User: An arginine juts from a helix of this glutaredoxin from Euryarchaeota, at one end of the site a 69-residue minibinder is modelled to cover.

Target: MDLRIFTTESCSKCERLKQYFLEKEIDFSEVDMTSPESRTELAMNEVFTLSAPVLNFGDEYYTISDLFLDSKLNKELLSGLEEEIDESG

Starting binder: PPFSPGEVREYDRVFERMVQEYLPGSPRFQRMVREQRDYFREYAERRGMTVDELIAAVGRFIKELAKQQ

The predicted pose of the binder on its target:
Amino acid sequence: MDLRIFTTESCSKCERLKQYFLEKEIDFSEVDMTSPESRTELAMNEVFTLSAPVLNFGDEYYTISDLFLDSKLNKELLSGLEEEIDESG
Amino acid sequence: PPFSPGEVREYDRVFERMVQEYLPGSPRFQRMVREQRDYFREYAERRGMTVDELIAAVGRFIKELAKQQ
């Protein structure tokens, strides 16, 4: 399974999320969230946010409200996901 | 497999009805959703969805978008 981050230009939250995975040496792909393909994928999977980032692993999608608590990265969520990634690898 | 021509016509008709019903004051949202019409159908075809499943999924999206107006 691949780890993907849906991003837009000039997105500070996107940069913070990417930096988290880069520091952990976890591979990920960036996907342009504004493309018709991305907007279609997100809508069809009931991801209705208009705001980047969106994080995808397997069948799960995580939005800003999942990824950030009080404007800081949700480290508890991300560490749990890291375990899932390691176990899939 | 691709939807039949009749299914495509039904989807296109219902799609436009939903856009007009739920987004009547939002030209920007209407354009955004209309740009996606064929992409939604092509996605559904690749995933083996029925036309009714496609209509339901697009409808949920349009209704949710309408709440953000």

How do they fit together?

Model: All structures and binding effects here come from computed models of the complex, not from measurements. The binder's second helix lies along target Pro36 to Asn45, including that arginine, Arg39. Its third helix meets the target from Ala43 to the loop bearing Glu46, Phe48 and Leu50. Each step is compared with the reference, the best design so far.

User: What does A57G/R60E/E64K do?

Model: Predicted affinity falls sharply. In the reference, binder Ala57 touches target Met44, Arg60 forms a salt bridge with target Glu46, and Glu64 rests on target Phe48. The variant has no reliable placement. Repulsion from target Glu46 may contribute, but the three effects cannot be separated.

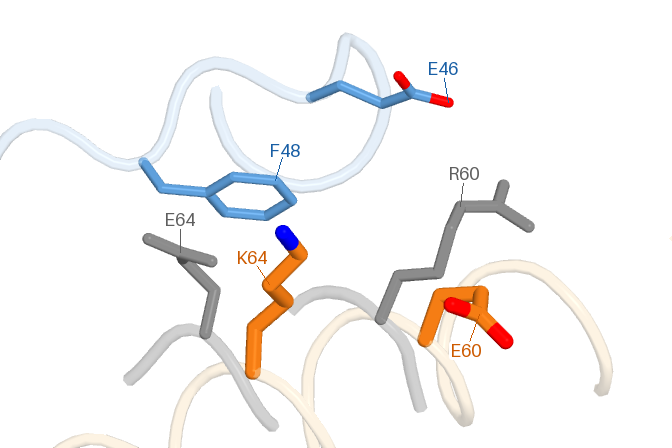
E64K and R60E near target Glu46 and Phe48, with old side chains gray, new ones orange and target residues blue. Dashes in these pictures mark polar contacts in a single prediction; the text follows the consensus of the predictions, so the two can differ.

User: And F40L/Y43Q/A57N?

Model: Predicted binding is much weaker. All three original residues contact target Met44, and binder Tyr43 also hydrogen-bonds to target Asn45. No convincing complex emerges, perhaps because the methionine loses much of its nonpolar cover.

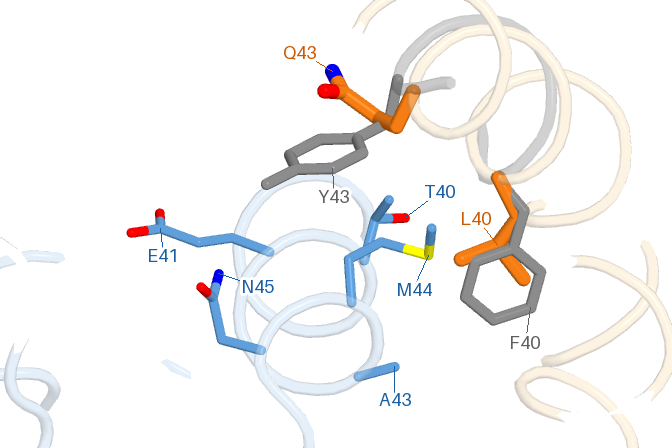
F40L and Y43Q beside target Thr40, Ala43, Met44 and Asn45.

User: What about E35Q, in the second helix?

Model: Predicted affinity rises, and this becomes the reference. The salt bridge to target Arg39 turns into a hydrogen bond, while binder Gln36 loses a hydrogen bond to that arginine. These contacts do not readily explain the gain.

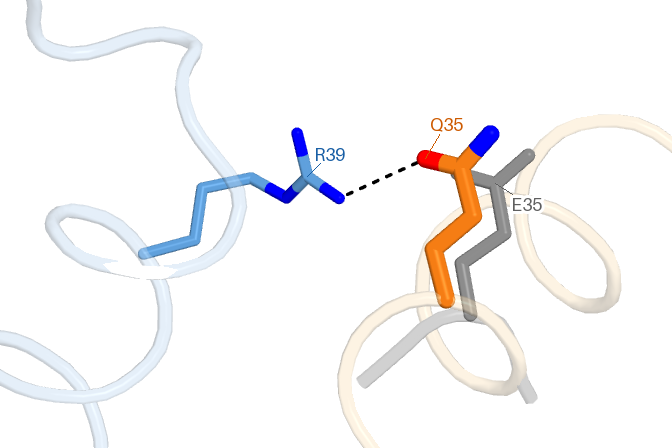
E35Q next to target Arg39.

User: How does E64L fare?

Model: It is predicted to impair binding severely. Leucine lies against target Phe48 as glutamate did, but contacts change elsewhere: binder Met32 leaves target Arg39, Phe40 leaves target Ala43, and Tyr43 picks up target Glu41. Leucine would seem to suit an aromatic neighbour, so the cost may lie in that rearrangement.

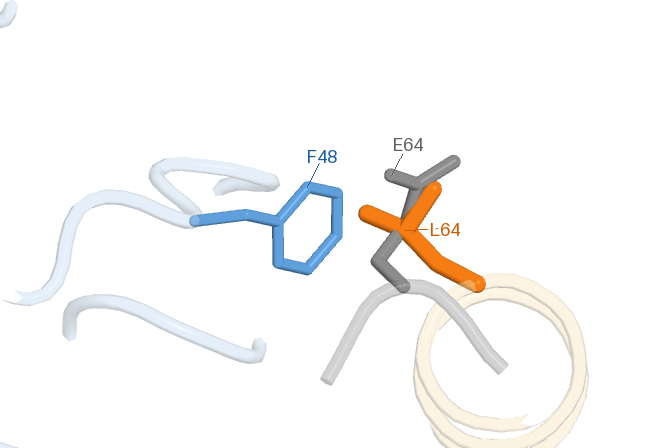
E64L beside target Phe48.

User: What happens with F40R?

Model: Predicted affinity decreases greatly. The binder's phenylalanine covers target Thr40, Ala43 and Met44, whereas the arginine variant finds no dependable fit. This largely nonpolar patch probably accommodates a buried charge poorly.

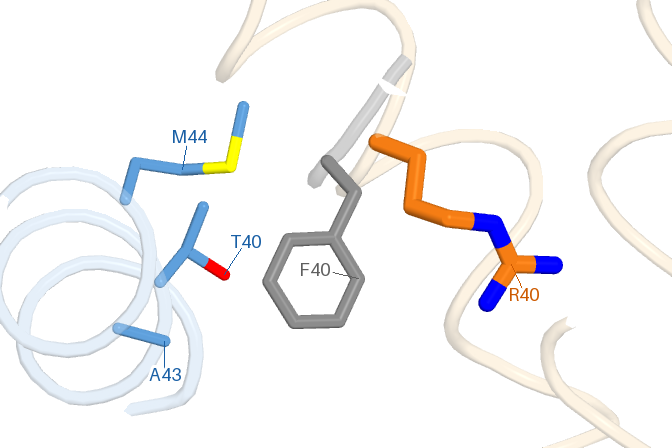
F40R laid onto the reference pose, with target Thr40, Ala43 and Met44.

User: And Y39F?

Model: Predicted binding is weaker. Either ring sits against target Pro36, Glu37 and Thr40, though binder Gln36 now loses its hydrogen bond to the backbone of target Arg39. The hydroxyl may help indirectly, since it has no clear bonding partner itself.

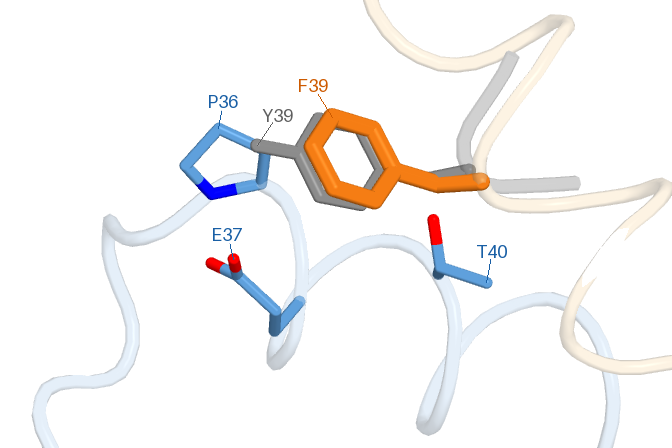
Y39F with target Pro36, Glu37 and Thr40.

User: What comes of Q35E/E42K/F61Y?

Model: Predicted affinity increases, and all three substitutions enter the reference. Binder Glu35 regains its salt bridge with target Arg39, and Tyr61 lies on target Ala43 and Phe48 as phenylalanine did. Binder position 42 has no lasting contact before or after, while Gln36 gains packing against target Pro36. No single substitution can take the credit.

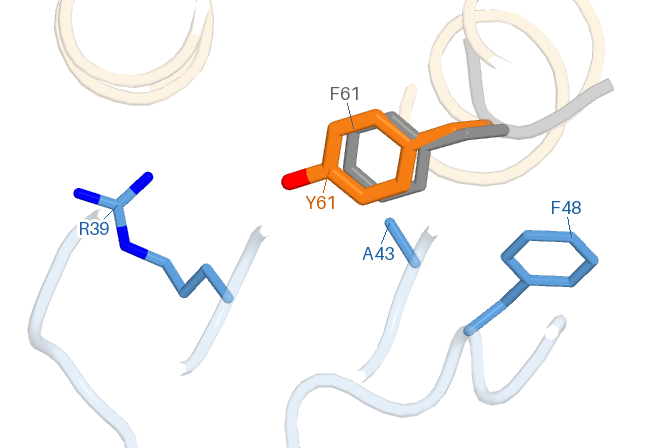
F61Y with target Arg39, Ala43 and Phe48.

User: What does V33E do?

Model: Predicted affinity drops steeply. Binder Val33, in the second helix, only grazes target Arg39, yet with glutamate the binder's placement becomes uncertain. So slight a contact does not explain the loss.

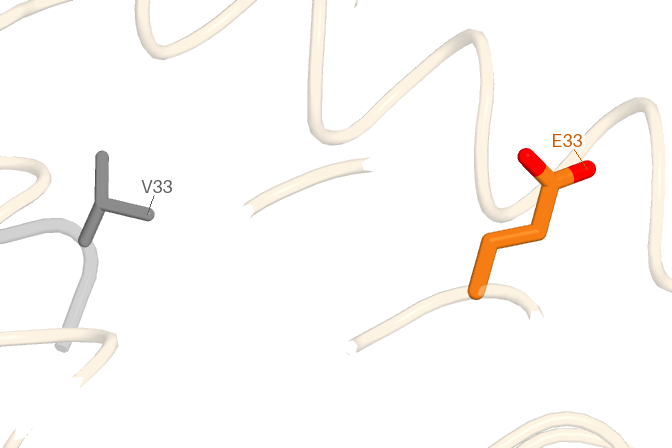
V33E laid onto the reference pose, with no target residue close enough to draw.

User: How about Y39V/R60Q/L65V?

Model: This step is predicted to impair binding greatly. It removes the ring over target Pro36, neutralizes the partner of target Glu46 and shortens the side chain touching target Leu50. No trustworthy pose remains, and any of these changes could be responsible.

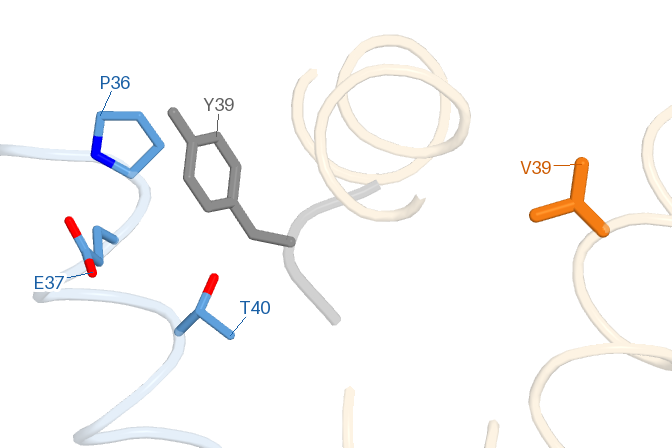
Y39V laid onto the reference pose, with target Pro36, Glu37 and Thr40.

User: And Q36N/F40H/Y61R?

Model: Predicted binding is far weaker. In the reference, binder Gln36 hydrogen-bonds to target Arg39 and Thr40, while the rings at binder positions 40 and 61 share target Ala43. The variant cannot be placed reliably, plausibly through both shorter reach and added polarity over a nonpolar surface.

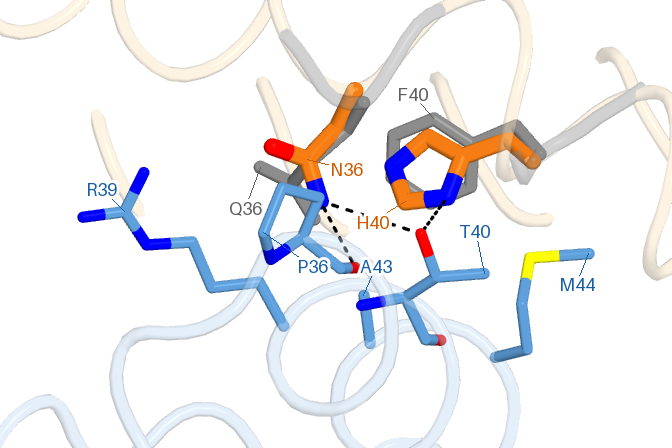
Q36N and F40H near target Pro36, Arg39, Thr40, Ala43 and Met44.

User: What does Y43Q do alone?

Model: Predicted affinity falls a long way. The binder's tyrosine leans on target Met44 and hydrogen-bonds to target Asn45, and glutamine yields no credible complex. It can form hydrogen bonds too, but presumably lacks the ring's reach and broad face.

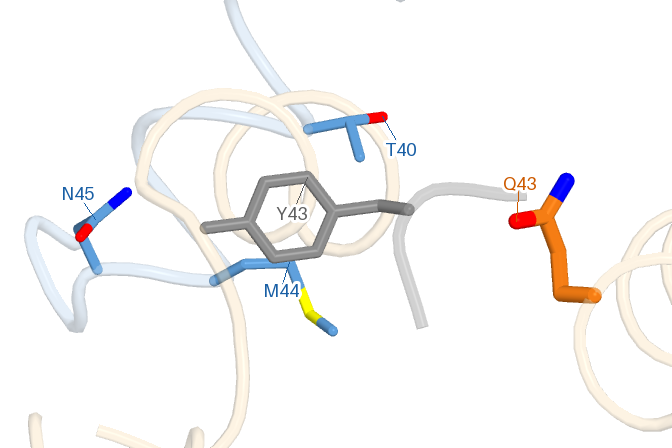
Y43Q laid onto the reference pose, with target Thr40, Met44 and Asn45.

User: What about M32D?

Model: Predicted affinity decreases sharply. Binder Met32 lies along target Arg39 and hydrogen-bonds to it through the backbone, whereas aspartate holds no steady contact. The binder shifts, losing the Glu35 salt bridge and the contact of its Phe29 with target Leu50. Nonpolar packing seems to suit the arginine better here than another negative charge.

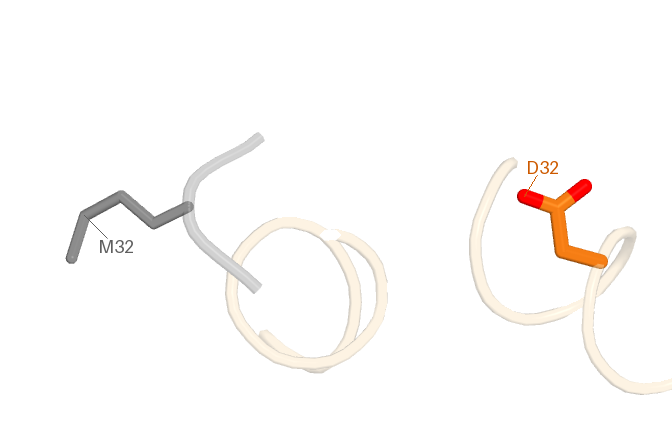
M32D with the old binder laid onto the new pose and no target residue close enough to draw.

User: And F40M/Y43A/Y61F?

Model: Binding is predicted to be much weaker. Two rings that contact target Met44 disappear, and the pose becomes unreliable. Phenylalanine at binder position 61 fits against target Ala43 and Phe48 in earlier designs, so the other two substitutions are likelier causes.

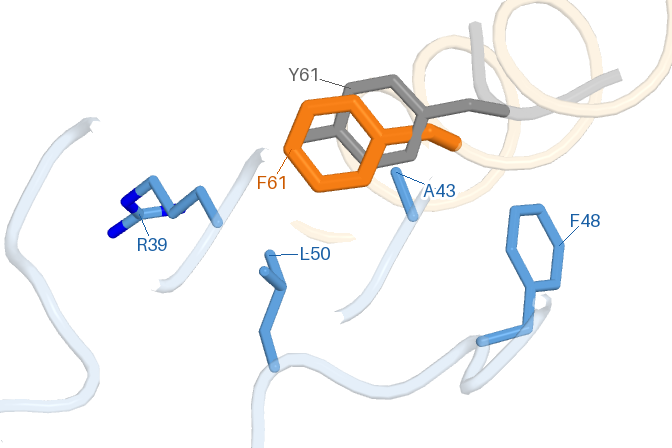
Y61F with target Arg39, Ala43, Phe48 and Leu50.

User: How does Q36M fare?

Model: Predicted affinity is about unchanged, and the reference stays. Methionine keeps the packing against target Arg39 but gives up glutamine's hydrogen bonds and its contact with target Pro36. Those bonds may add little overall, or nonpolar contact may compensate.

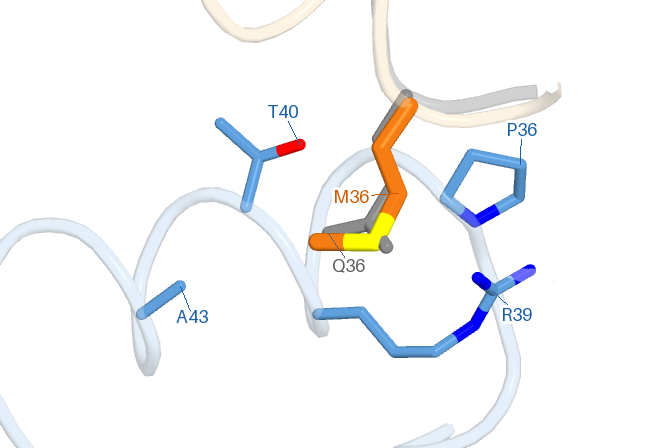
Q36M among target Pro36, Arg39, Thr40 and Ala43.

User: And Q36N by itself?

Model: Predicted affinity falls heavily. Glutamine reaches target Pro36, Arg39 and Thr40, but the same amide on a chain one carbon shorter gives no settled pose. Since methionine is tolerated, length appears to matter more than hydrogen bonding.

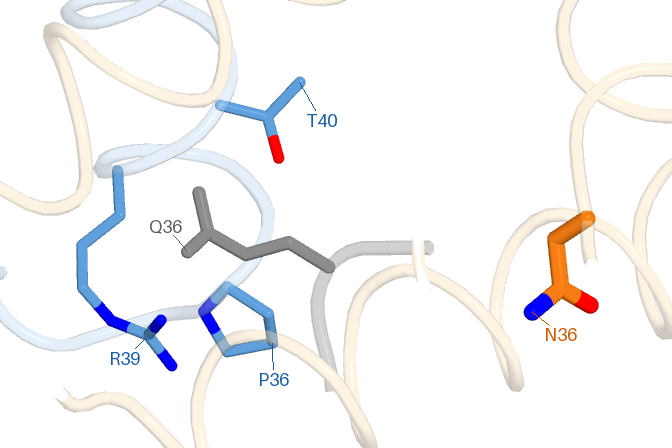
Q36N laid onto the reference pose, with target Pro36, Arg39 and Thr40.

User: What does Y39R do?

Model: It is predicted to impair binding markedly. The new arginine keeps tyrosine's contacts with target Pro36 and Thr40 but loses target Glu37, despite their opposite charges. The binder moves, and its Met32 packing and Glu35 salt bridge with target Arg39 are lost. A rigid ring may help seat this helix.

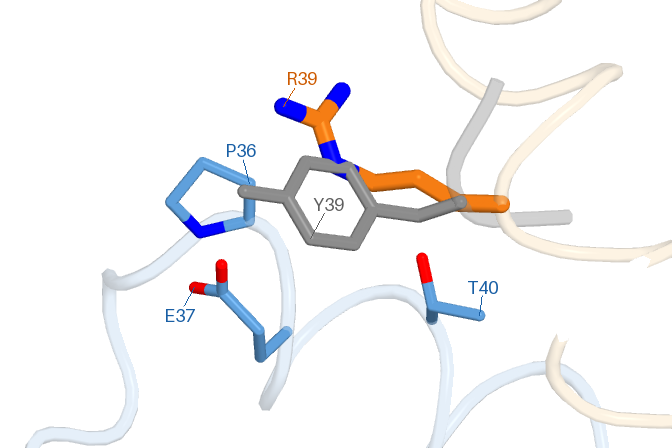
Y39R beside target Pro36, Glu37 and Thr40.

User: What about L65Q?

Model: Predicted affinity decreases. Binder Leu65, in the third helix, touches target Leu50, while glutamine makes no lasting contact. Binder Phe29 also parts from that leucine, suggesting that a small hydrophobic cluster loosens.

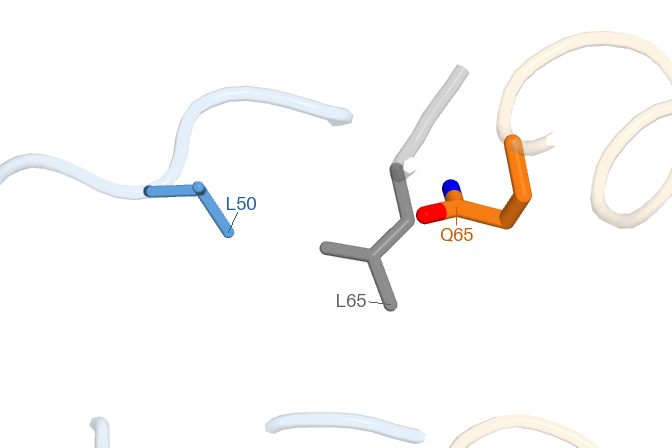
L65Q near target Leu50.

User: Which design is best overall?

Model: The reference established by Q35E/E42K/F61Y: PPFSPGEVREYDRVFERMVQEYLPGSPRFQRMVREQRDYFRKYAERRGMTVDELIAAVGRYIKELAKQQ

Because position 35 returns to glutamate, it differs from the start only by E42K/F61Y, yet its predicted binding is much stronger.

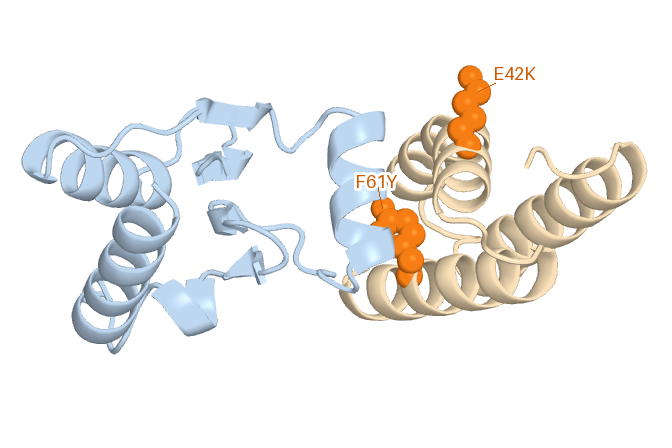
The whole final complex, with the target pale blue, the binder pale orange and side chains that differ from the start as orange spheres.

User: What does this target want from a binder?

Model: The predictions favor an aromatic centre: binder Tyr39 over target Pro36, Phe40 and Tyr43 around target Met44, and Tyr61 against target Ala43 and Phe48. Around target Arg39, they favor methionine at binder position 32, glutamate or glutamine at 35, and a long side chain, glutamine or methionine, at 36. Along the target's loop, they favor binder Glu64 on Phe48 and binder Leu65 on Leu50. Binder Arg60 pairs with target Glu46, though its contribution is never isolated.

They disfavor arginine at binder positions 39 and 40, acids at 32 and 33, leucine at 64 and glutamine at 65, as well as shortening the binder's Gln36 or removing its Tyr39 hydroxyl or Tyr43 ring.